The target is an SRPBCC family protein from Amycolatopsis, or possibly one domain of it: MTVDVRTEIVIGLPRDQVAGYTIDPTHAPGWYANIESVEWETPAPLAVGSRVAFVARFLGRRLAYTYEIADLVPGERLVMRTAQGPFPMETTYTFADHGPTATRVTLRNRGEPKGFAAVSGPLLAAAMRRANTKDLATLKALLERNRPA

The starting design is an antibody Fv: VH: DVQLQESGPSLVKPSQTLSLTCSVTGDSVSSKRWSWIRKFPGNRLEYMGYVDPSGSTFYNPSLKSRISITRDTSKNQYYLDLNSVTTEDTATYYCANGQLDYWGQGTLVTVSA VL: DIVLTQSPATLSVTPGNSVSLSCRASQSIYNDLHWYQQKSHESPRLLIKFAAKSVSGIPSRFSGSGSGTDFTLSINSVETEDFGMYFCQQSYSDLYTFGGGTKLEIK

Folding the sequences together gives this model.
Amino acid sequence: MTVDVRTEIVIGLPRDQVAGYTIDPTHAPGWYANIESVEWETPAPLAVGSRVAFVARFLGRRLAYTYEIADLVPGERLVMRTAQGPFPMETTYTFADHGPTATRVTLRNRGEPKGFAAVSGPLLAAAMRRANTKDLATLKALLERNRPA
Amino acid sequence: DVQLQESGPSLVKPSQTLSLTCSVTGDSVSSKRWSWIRKFPGNRLEYMGYVDPSGSTFYNPSLKSRISITRDTSKNQYYLDLNSVTTEDTATYYCANGQLDYWGQGTLVTVSA
Amino acid sequence: DIVLTQSPATLSVTPGNSVSLSCRASQSIYNDLHWYQQKSHESPRLLIKFAAKSVSGIPSRFSGSGSGTDFTLSINSVETEDFGMYFCQQSYSDLYTFGGGTKLEIK
């Protein structure tokens, strides 16, 4: 089955601050409900070709996968793709100005998930959209409550 | 499940090098970040540093001139060397993974003449 | 260095009562704050990660809250096995630091 889920949120902070926090994969377990751990497989800092190991749980299933950074434009875009894992997936973050003091964050997850045989493709996409929407709300709350002085 | 176990001497003389081994099972030393931590008498915990998948290291600046963390990927082990020890280095030493989810049992090392 | 200050240093409680332990950071660490329990002659045990995120296998009576600089570990209805040391730890920087600990003891 194929999924392509897009979600977005407006965060009331400048773009470079929002992007700088969000693209660091080691922060992911702090705002994604379903990501249990993140570990570097290549040295920091993040660059195209970097590899990062994730462990997540989704719909009761444990997923261990390695993402490779396919594209990185600081402050604007991050694209990650499966280098190793149970099925191919791609995650894209996009950051755009929303007025002078806020940022629109777009999160796109697309791929070909497998091993959810009891779940229809539309239902899987709906569950993913619901989870991503909640996770973006958590990110917004975290960043807005912890503004730099 | 990941398991870590420290081994090495329990007594080291001042000015010598403290050398410890961490044996890892259930995960790969070559593919993850691995840490050393120590706990002093009086319950103060100190992060000492890590070795990462590239073999690069991070060291607590307070220890940088004396500490070395290395690994042997064929044995799935990593090591702590702390040079020029004093009685102030007496502590229980722990190995742990990079996220500090899994800890070894700890080994008490006493530095005494 | 990011300093974590835990209070109180010692907390005496009768089993069945609830307690809260405090950890304060010297600068904002967002929610990169983790809680550990350490009993005598044991290694530290992770209880709560990222300020409030549950850990598999940890009793639900343990919960965490806070972000930025002020964090709380709550233990509802303390049981006799809960007595021991509690530490907070930050992972915001590569130089991880720990709080000085709170000793939870029987009243």
């Amino acid at each position: 089955m194929t999924v392509d889920v897009r979600t977005e949120i407006v965060i009331g902070l400048p773009r470079d601050q929002v992007a700088g926090y969000t693209i660091d994969p080691t922060h992911a377990p702090g705002w994604y409900a379903n990501i249990e751990s993140v570990e570097w497989e290549t040295p920091a800092p993040l660059a195209v070709g970097s590899r990062v190991a994730f462990v997540a749980r989704f719909l009761g299933r444990r997923l261990a996968y390695t993402y490779e950074i396919a594209d990185l434009v600081p402050g604007e875009r991050l694209v990650m793709r499966t280098a190793q894992g149970p099925f191919p997936m791609e995650t894209t973050y996009t950051f755009a100005d929303h007025g002078p003091t806020a940022t629109r964050v777009t999160l796109r997850n697309r791929g070909e998930p497998k091993g959810f045989a009891a779940v229809s493709g539309p239902l899987l996409a709906a569950a993913m959209r619901r989870a991503n929407t909640k996770d973006l709300a958590t990110l917004k709350a975290l960043l807005e409550r912890n503004r730099p002085a | 499940d990941v398991q870590l176990q420290e081994s090495g001497p329990s007594l080291v003389k001042p000015s010598q090098t403290l050398s410890l081994t961490c044996s890892v099972t259930g995960d790969s030393v070559s593919s993850k970040r691995w840490s050393w931590i120590r706990k002093f008498p009086g319950n103060r915990l100190e992060y000492m540093g890590y070795v990462d998948p590239s073999g690069s290291t991070f060291y607590n600046p307070s220890l940088k001139s004396r500490i070395s963390i290395t690994r042997d990927t064929s044995k799935n082990q990593y090591y702590l060397d702390l040079n020029s020890v004093t009685t102030e280095d007496t502590a229980t030493y722990y190995c742990a993974n990079g996220q500090l989810d899994y800890w070894g049992q700890g080994t008490l090392v006493t530095v005494s003449a | 260095d990011i300093v974590l200050t835990q209070s109180p240093a010692t907390l005496s409680v009768t089993p069945g009562n609830s307690v809260s332990l405090s950890c304060r950071a010297s600068q904002s660490i967002y929610n990169d704050l983790h809680w550990y329990q350490q009993k005598s002659h044991e290694s530290p045990r992770l209880l709560i990660k990222f300020a409030a995120k549950s850990v598999s296998g940890i009793p639900s009576r343990f919960s965490g809250s806070g972000s930025g600089t002020d964090f709380t570990l709550s233990i509802n209805s303390v049981e006799t096995e809960d007595f021991g040391m509690y530490f907070c730890q930050q992972s915001y920087s590569d130089l991880y630091t720990f709080g000085g600990g709170t000793k939870l003891e029987i009243k």

Heavy and light chain residues carry the prefixes H: and L: and are numbered sequentially along each chain; unprefixed residues belong to the target. Every structure and binding effect described here is computed, not measured.

The heavy chain sits along a target strand and the following loop, from V38 to P43. The light chain covers the helical residues P29 and G30, hydrogen-bonds to the backbone between Y32 and E36, and reaches a patch formed by Y21, L142, L143 and N146. Each mutant is compared with its parent, the best design so far.

The first mutant is H:D52E/H:F58L, in CDR-H2. H:D52 grazes P43, and H:F58 has no steady target contact. The modelled interface deteriorates sharply, and no reliable pose emerges. Such sparse original contacts do not explain the loss.

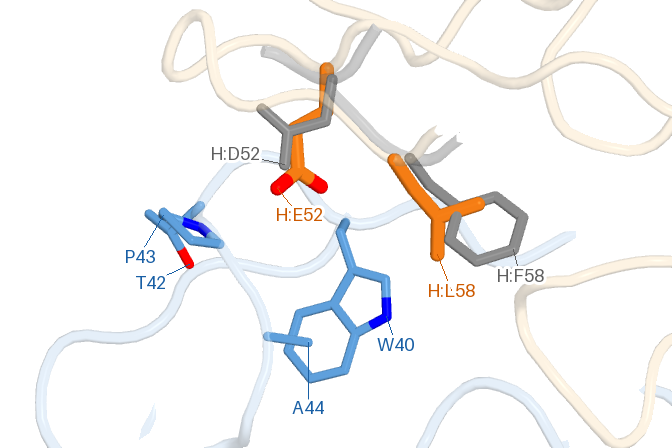
H:D52E/H:F58L beside target W40, T42, P43 and A44, with old side chains in gray, new ones in orange and target residues in blue. Only one of the repeated predictions is pictured each time, with dashes for its possible hydrogen bonds; the text follows the consensus of the predictions, so the two can differ.

H:D52E/H:Q99N pairs the same glutamate with a mutation in CDR-H3, where H:Q99 hydrogen-bonds to the V38 backbone and rests against E39. The modelled interface improves, and this mutant becomes the parent. H:E52 now packs against P43, while the shorter H:N99 keeps the V38 bond without leaning on E39. Either mutation could be responsible. Since glutamate is tolerated here, H:F58L is the likelier cause of the previous loss.

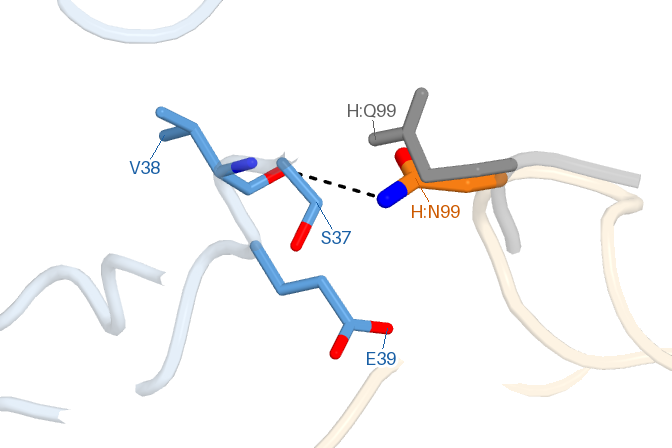
H:Q99N with target S37, V38 and E39.

L:D32Y replaces a CDR-L1 aspartate that only brushes H27. A large deterioration of the modelled interface follows. The complex cannot be placed with confidence; perhaps the ring lacks room, or the aspartate helps organize its own loop.

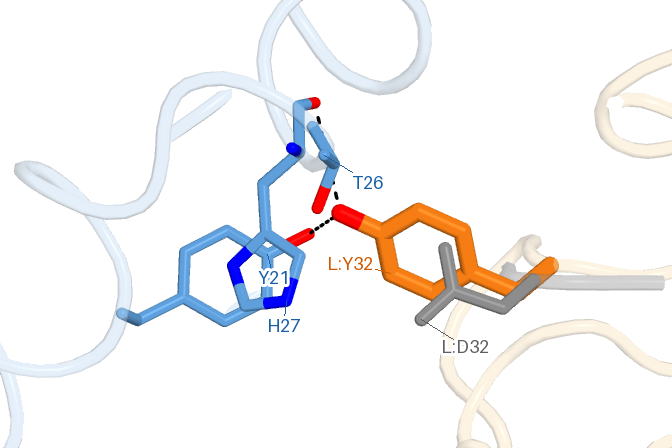
L:D32Y with target Y21, T26 and H27.

H:N99G/L:S28A changes two hydrogen-bonding residues: H:N99 bonds to the V38 backbone, and L:S28 to N146. The modelled interface deteriorates badly, leaving no dependable pose. Neither glycine nor alanine has a polar side chain, so the mutant plausibly gives up an anchor on each chain.

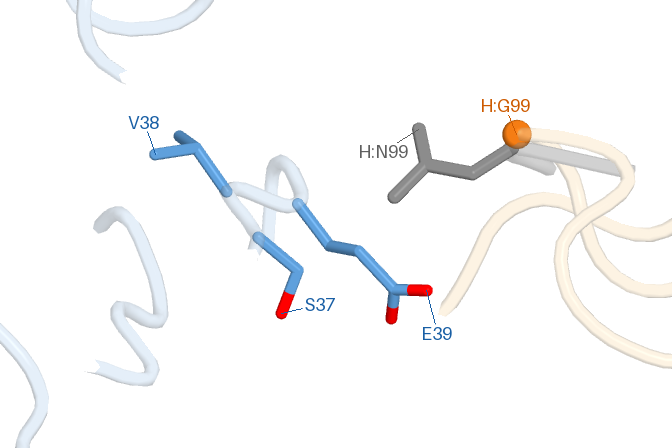
H:N99G with target S37, V38 and E39.

In H:S54L/L:S28Q, the serines being replaced are one that now just grazes P43 and the one bonded to N146. Here the modelled interface improves, and both mutations are carried forward. H:L54 packs against P43. L:Q28 lies against N146 and bonds to its backbone, a dual role suited to a longer polar side chain. H:K32 also switches its salt bridge from E39 to E41. The gain cannot be assigned to any one change.

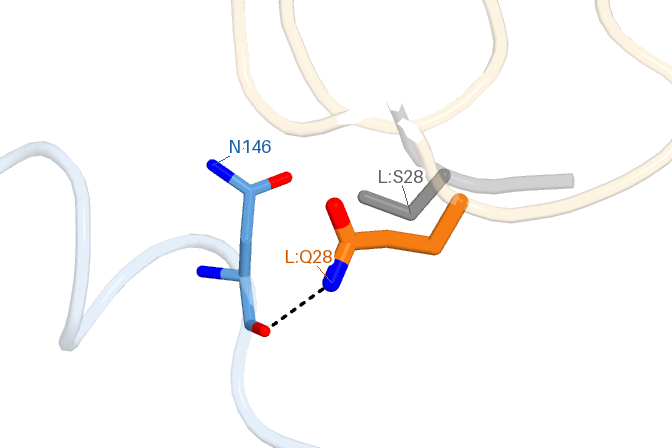
L:S28Q with target N146.

L:D32E/L:F50L lengthens the aspartate near H27 and replaces the CDR-L2 phenylalanine lying on P29 and G30. The modelled interface deteriorates heavily, with no trustworthy pose. Proline and glycine offer a shallow surface that a flat ring may cover better than leucine can, although the glutamate could also be at fault.

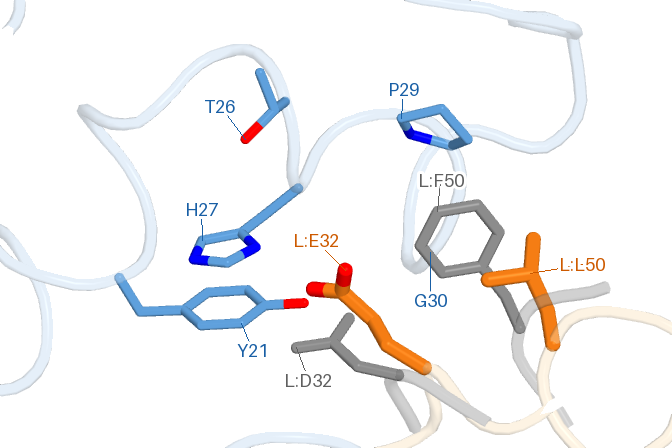
L:F50L and L:D32E with target Y21, T26, H27, P29 and G30.

H:S31T/H:R33T alters CDR-H1, where H:S31 lightly touches W40 and E41, and H:R33 lightly touches W40 and A44. The result is a large deterioration of the modelled interface. H:T31 remains marginal, H:T33 has no steady contact, and H:K32 between them loses its salt bridge to E41. These flanking residues may help position the lysine.

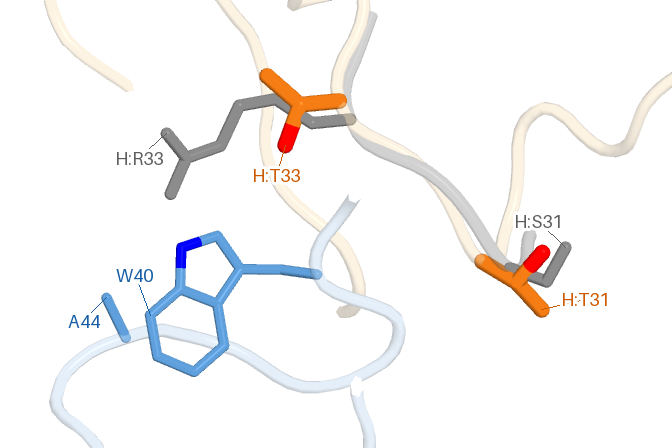
H:S31T/H:R33T with target W40 and A44.

H:R33E/L:D32A reverses one charge and removes another, at residues that skim W40 and A44, and H27, respectively. The modelled interface deteriorates severely, and the pose is uncertain. A new carboxylate may be unwelcome near this acidic stretch of the target, but the loss of L:D32 could matter as much.

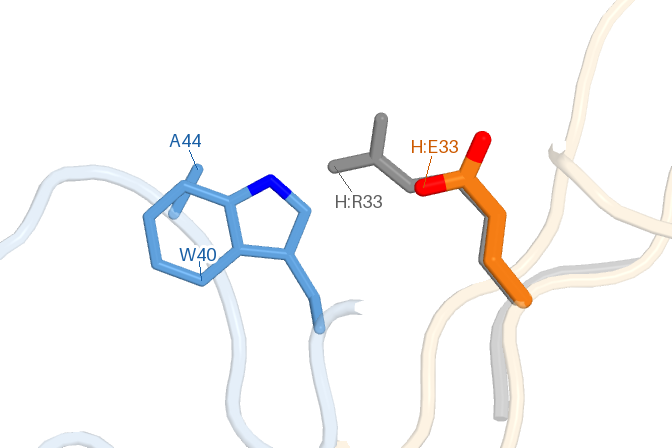
H:R33E, laid onto the earlier design's pose, with target W40 and A44.

H:L54S/H:N99E returns the leucine on P43 to serine and puts an acid in place of the asparagine bonded to V38. The modelled interface deteriorates steeply, yielding no convincing pose. Serine served in earlier parents, so suspicion falls on glutamate, which cannot donate a side-chain hydrogen bond to a backbone carbonyl and would sit near E39.

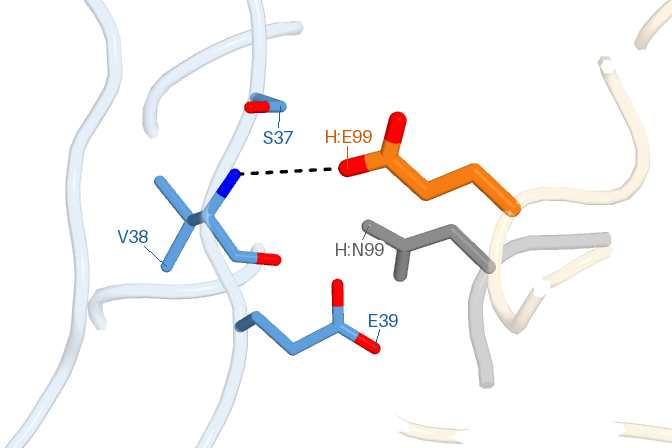
H:N99E with target S37, V38 and E39.

H:L54G removes the side chain packed against P43 altogether. The modelled interface improves, making this the new parent. H:G54 has no steady target contact, but L:K53 now packs on P29 and adds a bond to the A33 backbone. The leucine contact is evidently dispensable. Glycine may relax CDR-H2 and let the Fv settle differently, though that link is an inference.

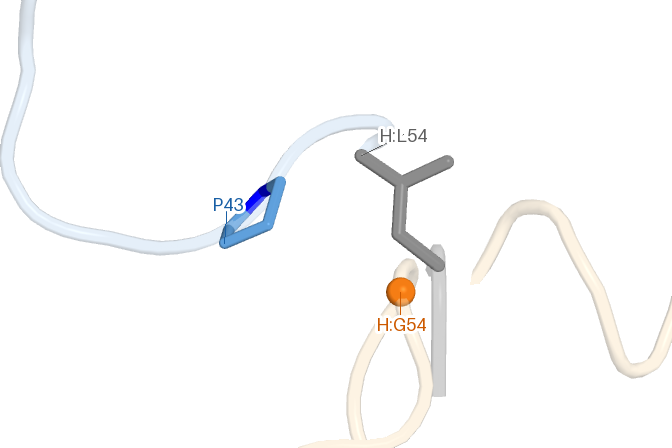
H:L54G with target P43.

H:E52D/H:N99E shortens the glutamate, which now both packs on P43 and bonds to the A44 backbone, and again replaces the asparagine bonded to V38. The modelled interface deteriorates markedly. H:D52 keeps both contacts, whereas H:E99 loses the V38 bond and brings its negative charge close to E39. Repulsion there is a likely reason, and would fit both mutants carrying H:N99E.

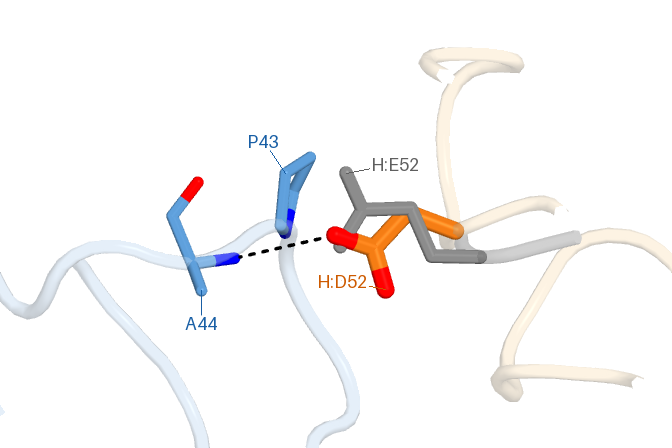
H:E52D with target P43 and A44.

H:N97S shrinks a CDR-H3 residue that makes only glancing contact with E39. The modelled interface deteriorates by a wide margin. Serine touches E39 just as lightly, but the H:K32 salt bridge to E41 and the H:N99 bond to V38 both disappear. The asparagine probably supports the geometry of these other contacts.

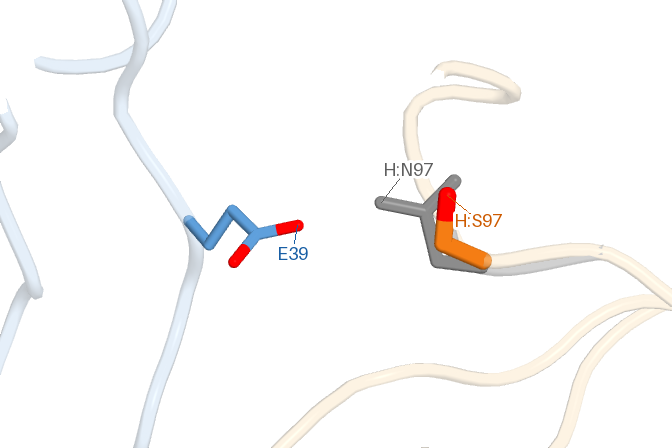
H:N97S with target E39.

L:Y30H/L:K53L changes the tyrosine nestled against Y21, L142, L143 and N146, along with the lysine that packs on P29 and bonds to the backbone of P29, Y32, A33 and I35. The modelled interface deteriorates drastically, and no credible pose remains. Leucine cannot donate the lysine's hydrogen bonds, and histidine offers a smaller, more polar ring to a largely hydrophobic patch. Either could account for the loss.

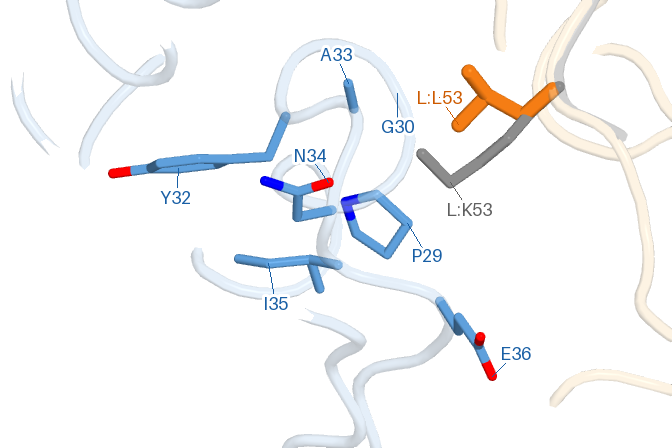
L:K53L, laid onto the earlier design's pose, with target P29, G30 and Y32 through E36.

L:N31F puts a ring in place of an asparagine that bonds to the G30 backbone and packs on L142. The modelled interface deteriorates. Phenylalanine touches more of the target, namely G30, W31, T138 and L142, and L:Q28 gains a bond to N146. However, the G30 bond is lost, as are the L:G68 backbone bond to N146 and the H:K32 salt bridge to E41. The added packing apparently does not repay these polar losses.

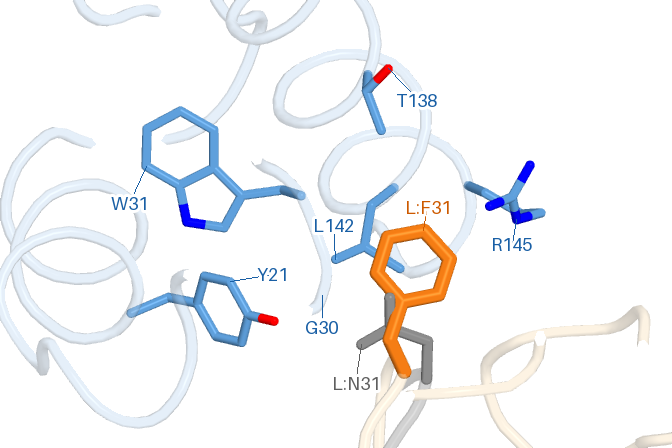
L:N31F with target Y21, G30, W31, T138, L142 and R145.

H:S31I/L:F50V introduces branched hydrophobic residues for the serine skimming W40 and E41 and the phenylalanine on P29 and G30. This mutant shows a plain deterioration of the modelled interface. Both new residues keep the same partners, but H:K32 shifts its salt bridge from E41 to E39, and H:E52 loses its bond to A44. Isoleucine may disturb the neighbouring lysine, as threonine may have done, or valine may cover the helix less well.

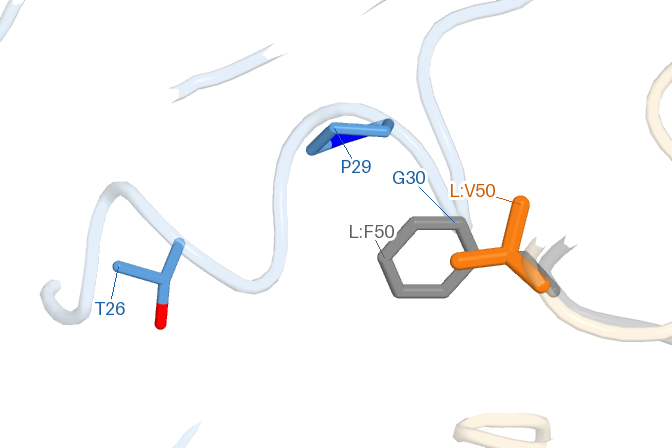
L:F50V with target T26, P29 and G30.

The best design overall is the parent established by H:L54G: VH: DVQLQESGPSLVKPSQTLSLTCSVTGDSVSSKRWSWIRKFPGNRLEYMGYVEPGGSTFYNPSLKSRISITRDTSKNQYYLDLNSVTTEDTATYYCANGNLDYWGQGTLVTVSA VL: DIVLTQSPATLSVTPGNSVSLSCRASQQIYNDLHWYQQKSHESPRLLIKFAAKSVSGIPSRFSGSGSGTDFTLSINSVETEDFGMYFCQQSYSDLYTFGGGTKLEIK

Relative to the start it carries H:D52E/H:S54G/H:Q99N/L:S28Q. Its modelled interface is greatly improved, and its pose is predicted with confidence.

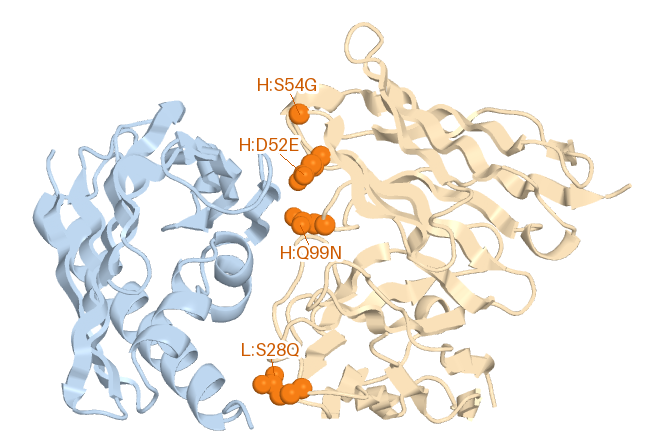
The final complex, with the target in pale blue, the binder in pale orange and side chains that differ from the start as orange spheres.

For this target, the predictions favor polar side chains that reach exposed backbone: L:K53 at P29, Y32, A33 and I35, L:K49 at E36, L:N31 at G30, and a short neutral amide, H:N99, at V38. Target N146 takes hydrogen bonds from L:Q28, L:S67 and the L:G68 backbone. Aromatic rings appear to suit two patches, with L:Y30 against Y21, L142 and L143, and L:F50 over P29 and G30, although neither was mutated alone.

On the heavy chain side, the favored arrangement has H:K32 paired with E41, H:P53 on E41 and T42, an acidic residue at H:52 against P43 and A44, and glycine rather than leucine at H:54. The predictions argue against an acid at H:99 near E39, and against trading the L:N31 hydrogen bond for bulk. They also favor keeping H:N97, and more tentatively L:D32, H:S31, H:R33 and H:F58, which make little or no target contact but may hold the contacting residues in place.